Biochemist: How does an antibody grip a mostly helical surface where nonpolar patches lie among acidic and basic side chains? That is the problem this tetratricopeptide repeat protein poses.

The target sequence is: MIEKLMKVLEDGRDSPLLRFSIARTLAAAGQFEDAAHHLQEAIRQDPDYSAVWAELGECRARLGDDDGAIAAWVEGMSVALRRGDIQAKRQMEVRLRRLRSRALKGVR

The starting antibody Fv is: VH: QVQLQQWGAGLLKPSETLSLTCAVYGGFLSGNNWSWIRQPPGKGLEWIGEISPSGSTNYNPSLKSRVTMSVDTSKNQFSLKVSSVTAADTAVYFCARFSLTLEGDEVWGKGTTVTVSS VL: QSVLTQPPSASGTPGQRVSISCSGSSSNPVYIIVWWYQQLPGTAPKLLIFLNNQRPSGVPDRFSGSKSGTSASLAISGLRSEDEADYYCAAYDLLSKIRVFGTGTKVTVL

Folding the sequences together gives this model.
Amino acid sequence: MIEKLMKVLEDGRDSPLLRFSIARTLAAAGQFEDAAHHLQEAIRQDPDYSAVWAELGECRARLGDDDGAIAAWVEGMSVALRRGDIQAKRQMEVRLRRLRSRALKGVR
Amino acid sequence: QVQLQQWGAGLLKPSETLSLTCAVYGGFLSGNNWSWIRQPPGKGLEWIGEISPSGSTNYNPSLKSRVTMSVDTSKNQFSLKVSSVTAADTAVYFCARFSLTLEGDEVWGKGTTVTVSS
Amino acid sequence: QSVLTQPPSASGTPGQRVSISCSGSSSNPVYIIVWWYQQLPGTAPKLLIFLNNQRPSGVPDRFSGSKSGTSASLAISGLRSEDEADYYCAAYDLLSKIRVFGTGTKVTVL
Repeated sequence: MIEKLMKVLEDGRDSPLLRFSIARTLAAAGQFEDAAHHLQEAIRQDPDYSAVWAELGECRARLGDDDGAIAAWVEGMSVALRRGDIQAKRQMEVRLRRLRSRALKGVR
Repeated sequence: QVQLQQWGAGLLKPSETLSLTCAVYGGFLSGNNWSWIRQPPGKGLEWIGEISPSGSTNYNPSLKSRVTMSVDTSKNQFSLKVSSVTAADTAVYFCARFSLTLEGDEVWGKGTTVTVSS
Repeated sequence: QSVLTQPPSASGTPGQRVSISCSGSSSNPVYIIVWWYQQLPGTAPKLLIFLNNQRPSGVPDRFSGSKSGTSASLAISGLRSEDEADYYCAAYDLLSKIRVFGTGTKVTVL
């Protein structure tokens, strides 16, 4: 899977959707730092891509970067609201709530 | 309640290396990013950089070539080094944990005055 | 390299409303989360507003923040003599994770 996606990228067919697909594949394999790099590039190409903001926040949270996760989800919810993407907004609200719950309990 | 205590040498000569340490009490380094900020006399605040618990850093681009930050998880401390100091590095230096949580939990050290003289 | 520009000073009489602007580069308007700080002489900055418009516990509701695009504003309603201080905005670039402080505003209560 990842080899095929990386081949498309190497062939110069870069896009936000390709970057998102690579990042999700890397994240599923636990490679959250590499996934985050691709998600950041996807955002540079299309900052209005709500799903990318959600996934970036998740990757940062998994890396123990709670501040980076919160920032990504706050911005992502703003983007989702402007675009009318109610599902993405609710998803990020839930993830923020879970992260806040862990922070208050001092699990870090 | 997290508290920060900071220390380091306050008087340096040009070309020396500034070295400051910040200890975290009432909490752990994990789960947070940790920052250094400075304020020259009579001037505004300047962010120097941040470090994650894993050791990943982000530095102010204008200072990046001279700045090194580190963590010591066994001592629950993080540190700042600024190489090749000049009079322009004279400032009060603060360590901090910035708040991005929904509770607004932000913590600052009290500051360490650093003077660079000839 | 983003710069957050604030007016160097603002003033008012007790009871008035004072607003402080914080303006950044338009190149990255959607990536910026804004904080506001109050700094009394000889002390560390104190957080007044986080996440654009949220108040920490213990900050009076006469302090309010707003954000629109690359611009943010802090408003102090019901101005009091103890509000005489320096005020800084700060922003976080979501992609580079670089933080920038504003140039600072000295508020004087007349």

Structural biologist: The structures and all changes in binding are computed, and none is confirmed by measurement. Numbering runs sequentially along each chain, and residues without a heavy-chain or light-chain label are the target's.

Biochemist: Light-chain K97, in CDR-L3, forms a salt bridge with D65 but lies against the like-charged R60. Is light-chain K97H bad news for binding?

Structural biologist: Yes, it is predicted to bind worse. No reliable pose emerges, but mostly neutral histidine probably gives up the salt bridge.

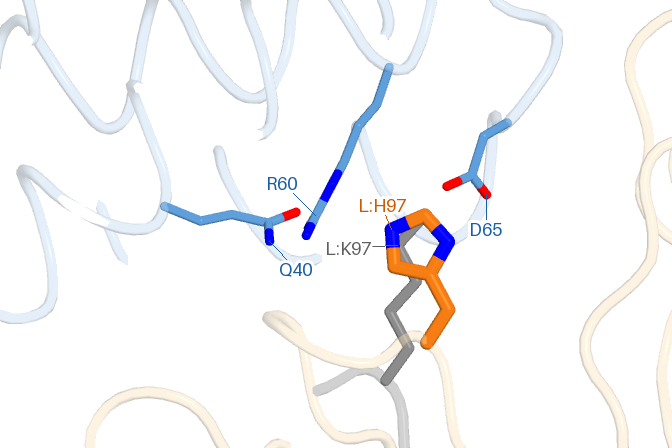
Light-chain K97H near Q40, R60 and D65, with the old side chain gray, the new one orange and target residues blue. These views use one predicted model apiece and draw its polar contacts as dashes; the description keeps to bonds found in a majority of the models.

Biochemist: Light-chain L94, in the same loop, touches W53, A71 and E75, and its backbone hydrogen-bonds to R60. Would light-chain L94M strengthen binding?

Structural biologist: No, predicted binding stays about the same, so the parent sequence stands. The pose shifts and methionine rests on A71 and A72. Gains and losses elsewhere may cancel.

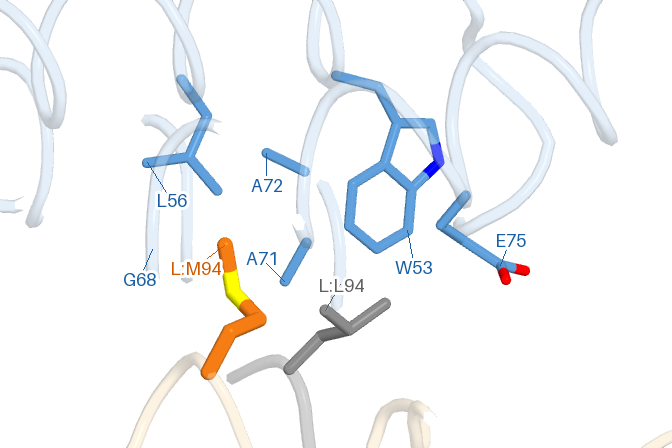
Light-chain L94M near W53, A71, A72 and E75.

Biochemist: Heavy-chain L100, in CDR-H3, sits against D67 and I70. Does binding go down with heavy-chain L100F?

Structural biologist: No, predicted binding rises sharply, and this variant becomes the parent sequence. Phenylalanine meets the same residues, so its broad ring presumably covers them better. Elsewhere, light-chain K67 gains a salt bridge to E75, while polar links to D65 and R100 are lost.

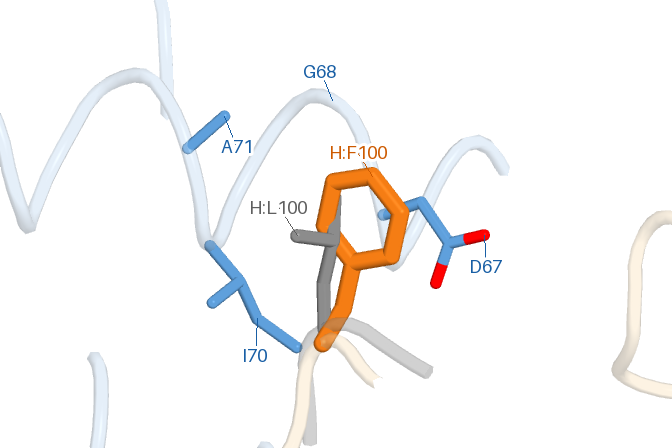
Heavy-chain L100F near D67, I70 and A71.

Biochemist: Heavy-chain N33, in CDR-H1, grazes D67, and light-chain I33, in CDR-L1, contacts V74. Will heavy-chain N33A together with light-chain I33L engage the target more strongly?

Structural biologist: Yes, more strongly in the model, and both are carried forward. The alanine's backbone hydrogen-bonds to D67, and the leucine brushes A71 and E75. Heavy-chain N32 also bonds to D67 and heavy-chain F100 reaches A71, though the E75 salt bridge goes. This variant alone cannot apportion the credit.

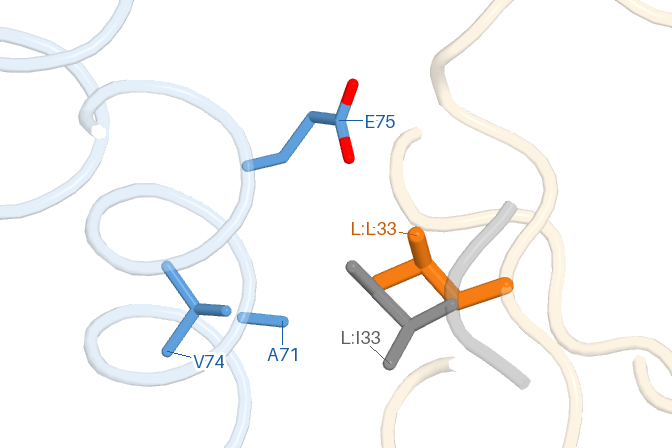
Light-chain I33L near A71, V74 and E75.

Biochemist: Heavy-chain F100 now covers D67, I70 and A71. Does heavy-chain F100E leave binding unchanged?

Structural biologist: No, computed binding falls steeply, with no dependable pose. A carboxylate would likely repel D67 and be costly to bury against I70.

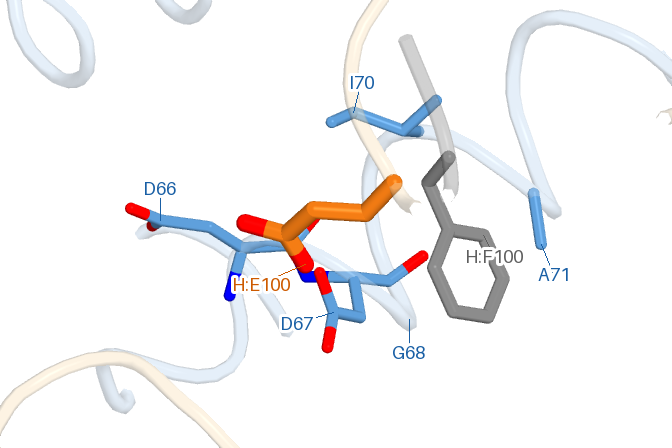
Heavy-chain F100E, laid onto the parent pose, near D67, I70 and A71.

Biochemist: Is heavy-chain F100D, a shorter acid replacing that same ring, bad news?

Structural biologist: Yes, it is predicted to be far worse, again without a trustworthy pose. Both acids suggest that this spot needs nonpolar cover rather than more negative charge.

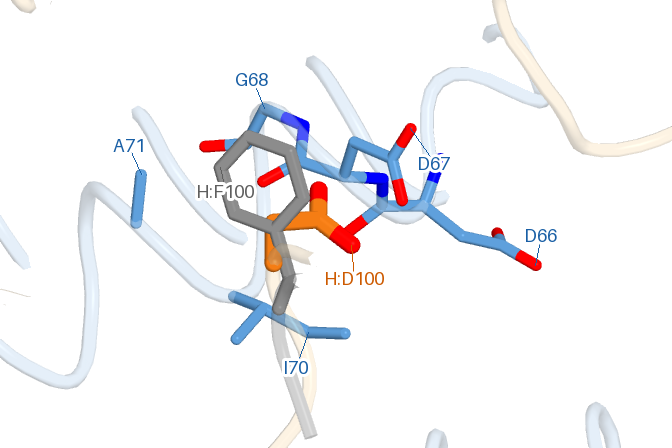
Heavy-chain F100D, laid onto the parent pose, near D67, I70 and A71.

Biochemist: Light-chain L95, in CDR-L3, lies along Q40, I43 and R44. With light-chain L95Q, would binding get stronger?

Structural biologist: No, it is expected to weaken greatly. Glutamine finds no lasting contact, the pose moves, and heavy-chain N32 loses D67. A polar amide seems a poor partner for I43.

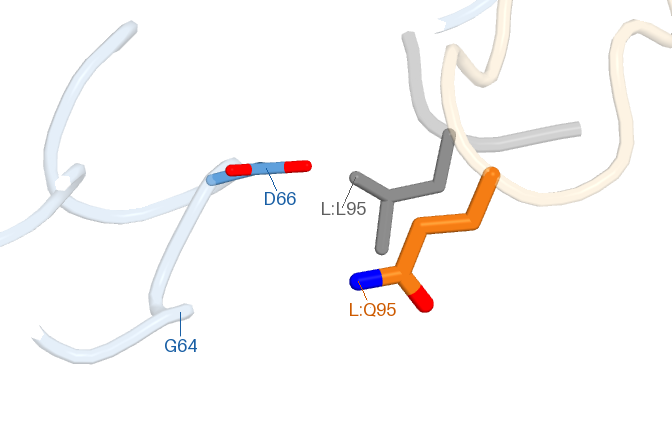
Light-chain L95Q near G64 and D66, with the old binder laid onto the new pose.

Biochemist: Light-chain L33 only skims A71 and E75. Does binding drop with the reversal, light-chain L33I?

Structural biologist: Yes, steeply in the prediction, which isolates the value of leucine here. Isoleucine actually sits more firmly on the target, at A71 and V74, so local contacts do not explain the drop. Heavy-chain N32 loses its bond to D67, which may contribute.

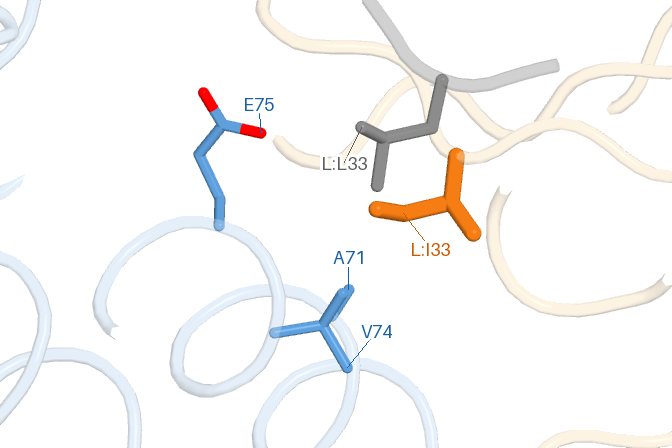
Light-chain L33I near A71, V74 and E75.

Biochemist: Back at the leucine beside Q40, I43 and R44, will light-chain L95H give a stronger grip?

Structural biologist: No, a much weaker one is predicted, and the pose is uncertain. As with glutamine, the likely cost is putting a polar group on a hydrocarbon surface.

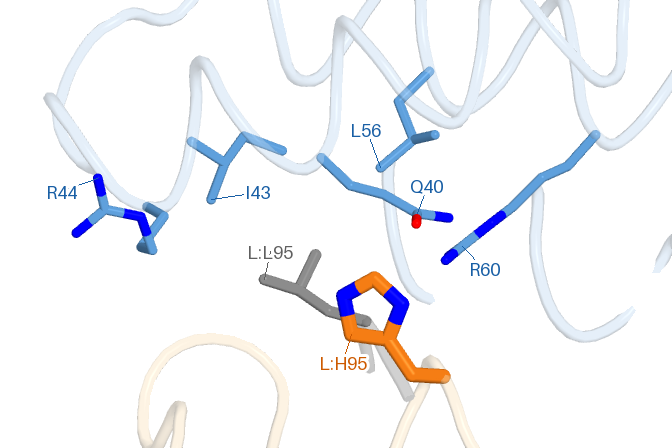
Light-chain L95H near Q40, I43 and R44.

Biochemist: Light-chain Y92, in CDR-L3, just reaches A71. Does light-chain Y92L leave binding as it is?

Structural biologist: No, modelled binding goes down. Leucine touches A71 just as lightly, but heavy-chain N32 lets go of D67. The ring may support the loops indirectly.

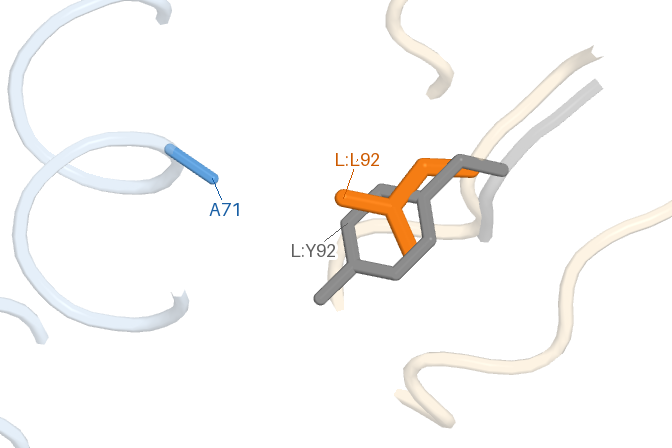
Light-chain Y92L near A71.

Biochemist: Light-chain L94 currently contacts W53, A71 and A72, with its backbone bonded to R60. Does light-chain L94V harm binding?

Structural biologist: No, predicted binding improves, and this becomes the parent sequence. Valine keeps the backbone bond and meets W53, A71 and E75. Light-chain Y31 gains P47 and light-chain K67 regains E75, though light-chain L95 leaves Q40 and R44. Being shorter than leucine or methionine, valine may let its neighbours settle closer.

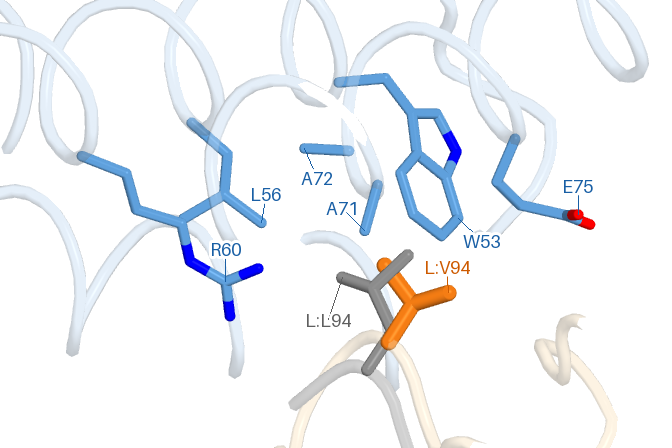
Light-chain L94V near W53, R60, A71 and E75.

Biochemist: Light-chain Y92 now rests on A71. Would light-chain Y92I strengthen binding?

Structural biologist: No, it is predicted to weaken instead. Isoleucine holds no stable contact, and CDR-H1 loses hydrogen bonds to D66 and D67. That again suggests tyrosine helps seat the antibody.

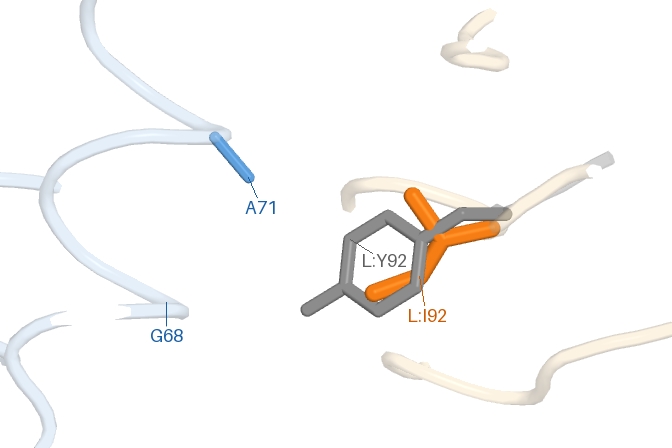
Light-chain Y92I near G68 and A71.

Biochemist: In CDR-H1, heavy-chain F28 touches V107, and heavy-chain G31 bonds backbone to backbone with D66. Does binding fall with heavy-chain F28A and heavy-chain G31N together?

Structural biologist: No, it stays level in the model, and neither is kept. Alanine loses V107, while asparagine lies against D66 in place of the backbone bond. The effects could be small or offsetting.

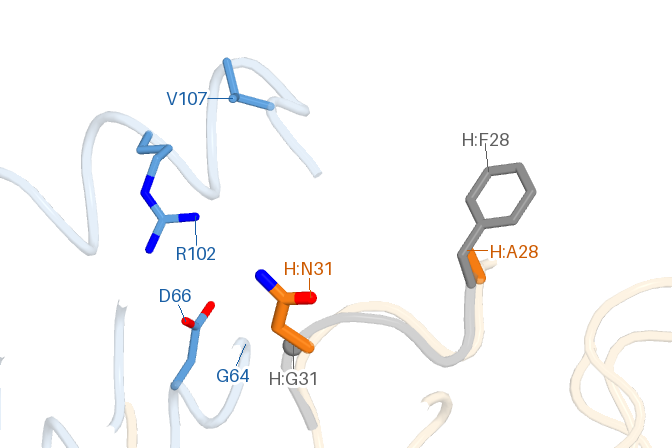
Heavy-chain F28A and heavy-chain G31N near D66 and V107.

Biochemist: Light-chain Y31, in CDR-L1, nestles among P47, W53 and E75. Will light-chain Y31W engage the target more strongly?

Structural biologist: No, far less strongly by prediction. Tryptophan makes no persistent contact, and both the E75 salt bridge and the heavy-chain N32 bond to D67 disappear. The indole is probably too bulky.

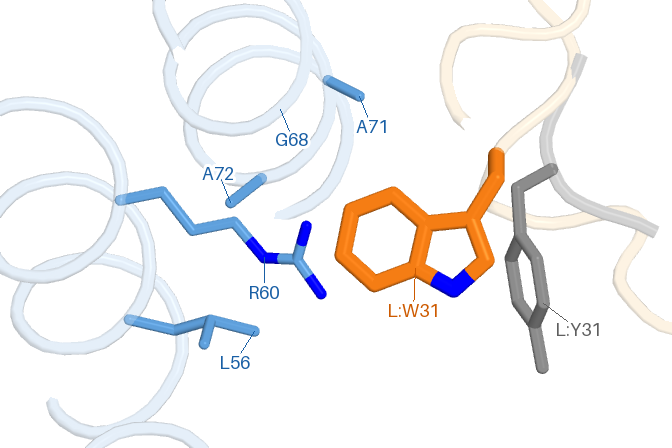
Light-chain Y31W near L56, R60 and A71, with the old binder laid onto the new pose.

Biochemist: Does light-chain Y31F, which removes that same tyrosine's hydroxyl, leave binding unchanged?

Structural biologist: Yes, predicted binding is essentially unchanged, and tyrosine stays. Phenylalanine keeps those partners and adds I43, so ring size seems to matter more than the hydroxyl.

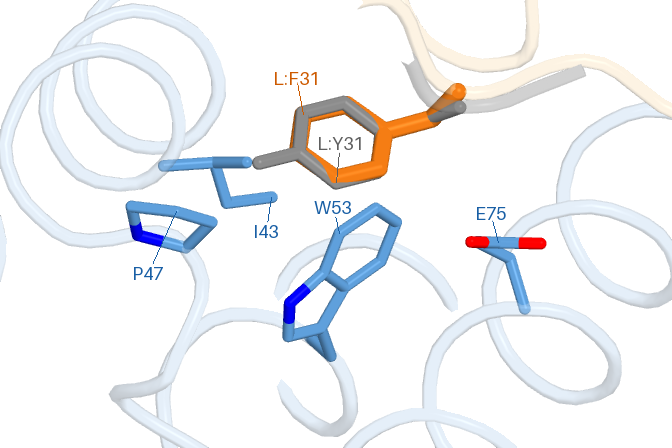
Light-chain Y31F near I43, P47, W53 and E75.

Biochemist: Heavy-chain A33 holds D67 through its backbone. Is heavy-chain A33Y bad news?

Structural biologist: No, neither good nor bad in the prediction, so alanine remains. Tyrosine preserves the backbone bond and leans on D65, perhaps offsetting the loss of the heavy-chain N32 bond to D67.

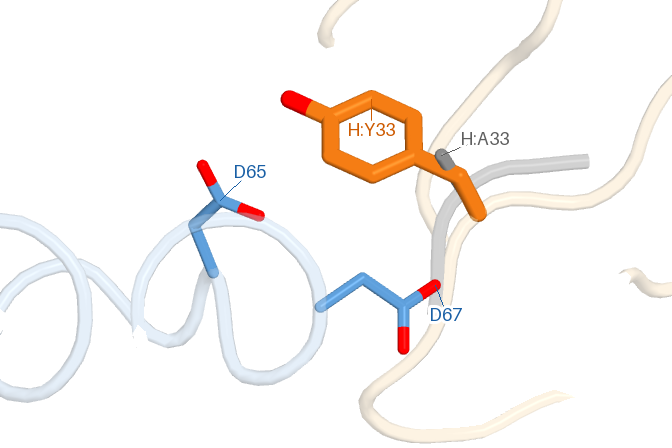
Heavy-chain A33Y near D65 and D67.

Biochemist: Which variant ranks best overall?

Structural biologist: The one combining heavy-chain N33A, heavy-chain L100F, light-chain I33L and light-chain L94V. It is predicted to bind far better than the start, with a confidently modelled interface.

Its sequence is: VH: QVQLQQWGAGLLKPSETLSLTCAVYGGFLSGNAWSWIRQPPGKGLEWIGEISPSGSTNYNPSLKSRVTMSVDTSKNQFSLKVSSVTAADTAVYFCARFSFTLEGDEVWGKGTTVTVSS VL: QSVLTQPPSASGTPGQRVSISCSGSSSNPVYILVWWYQQLPGTAPKLLIFLNNQRPSGVPDRFSGSKSGTSASLAISGLRSEDEADYYCAAYDVLSKIRVFGTGTKVTVL

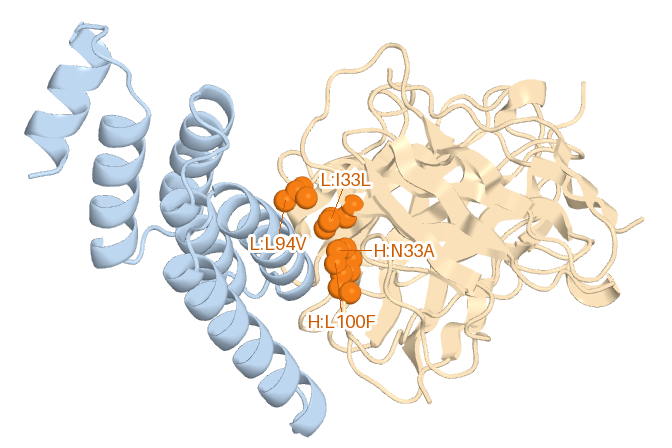
The final complex, with the target pale blue, the binder pale orange and side chains that differ from the start as orange spheres.

Biochemist: So what does this target want from a binder?

Structural biologist: The predictions favor nonpolar side chains of closely matched shape: heavy-chain F100 over I70 and A71, compact light-chain V94 between W53 and A71, light-chain L95 on I43, and light-chain L33 beside A71. They also favor tyrosine or phenylalanine at light-chain position 31 and tyrosine at light-chain position 92. Around these, CDR-H1 hydrogen-bonds to D66 and D67, light-chain K97 pairs with D65, and light-chain K67, in the framework, pairs with E75.

They disfavor acids at heavy-chain position 100. In the light chain, they argue against polar residues at 95, tryptophan at 31, isoleucine at 33, aliphatic replacements at 92 and histidine at 97.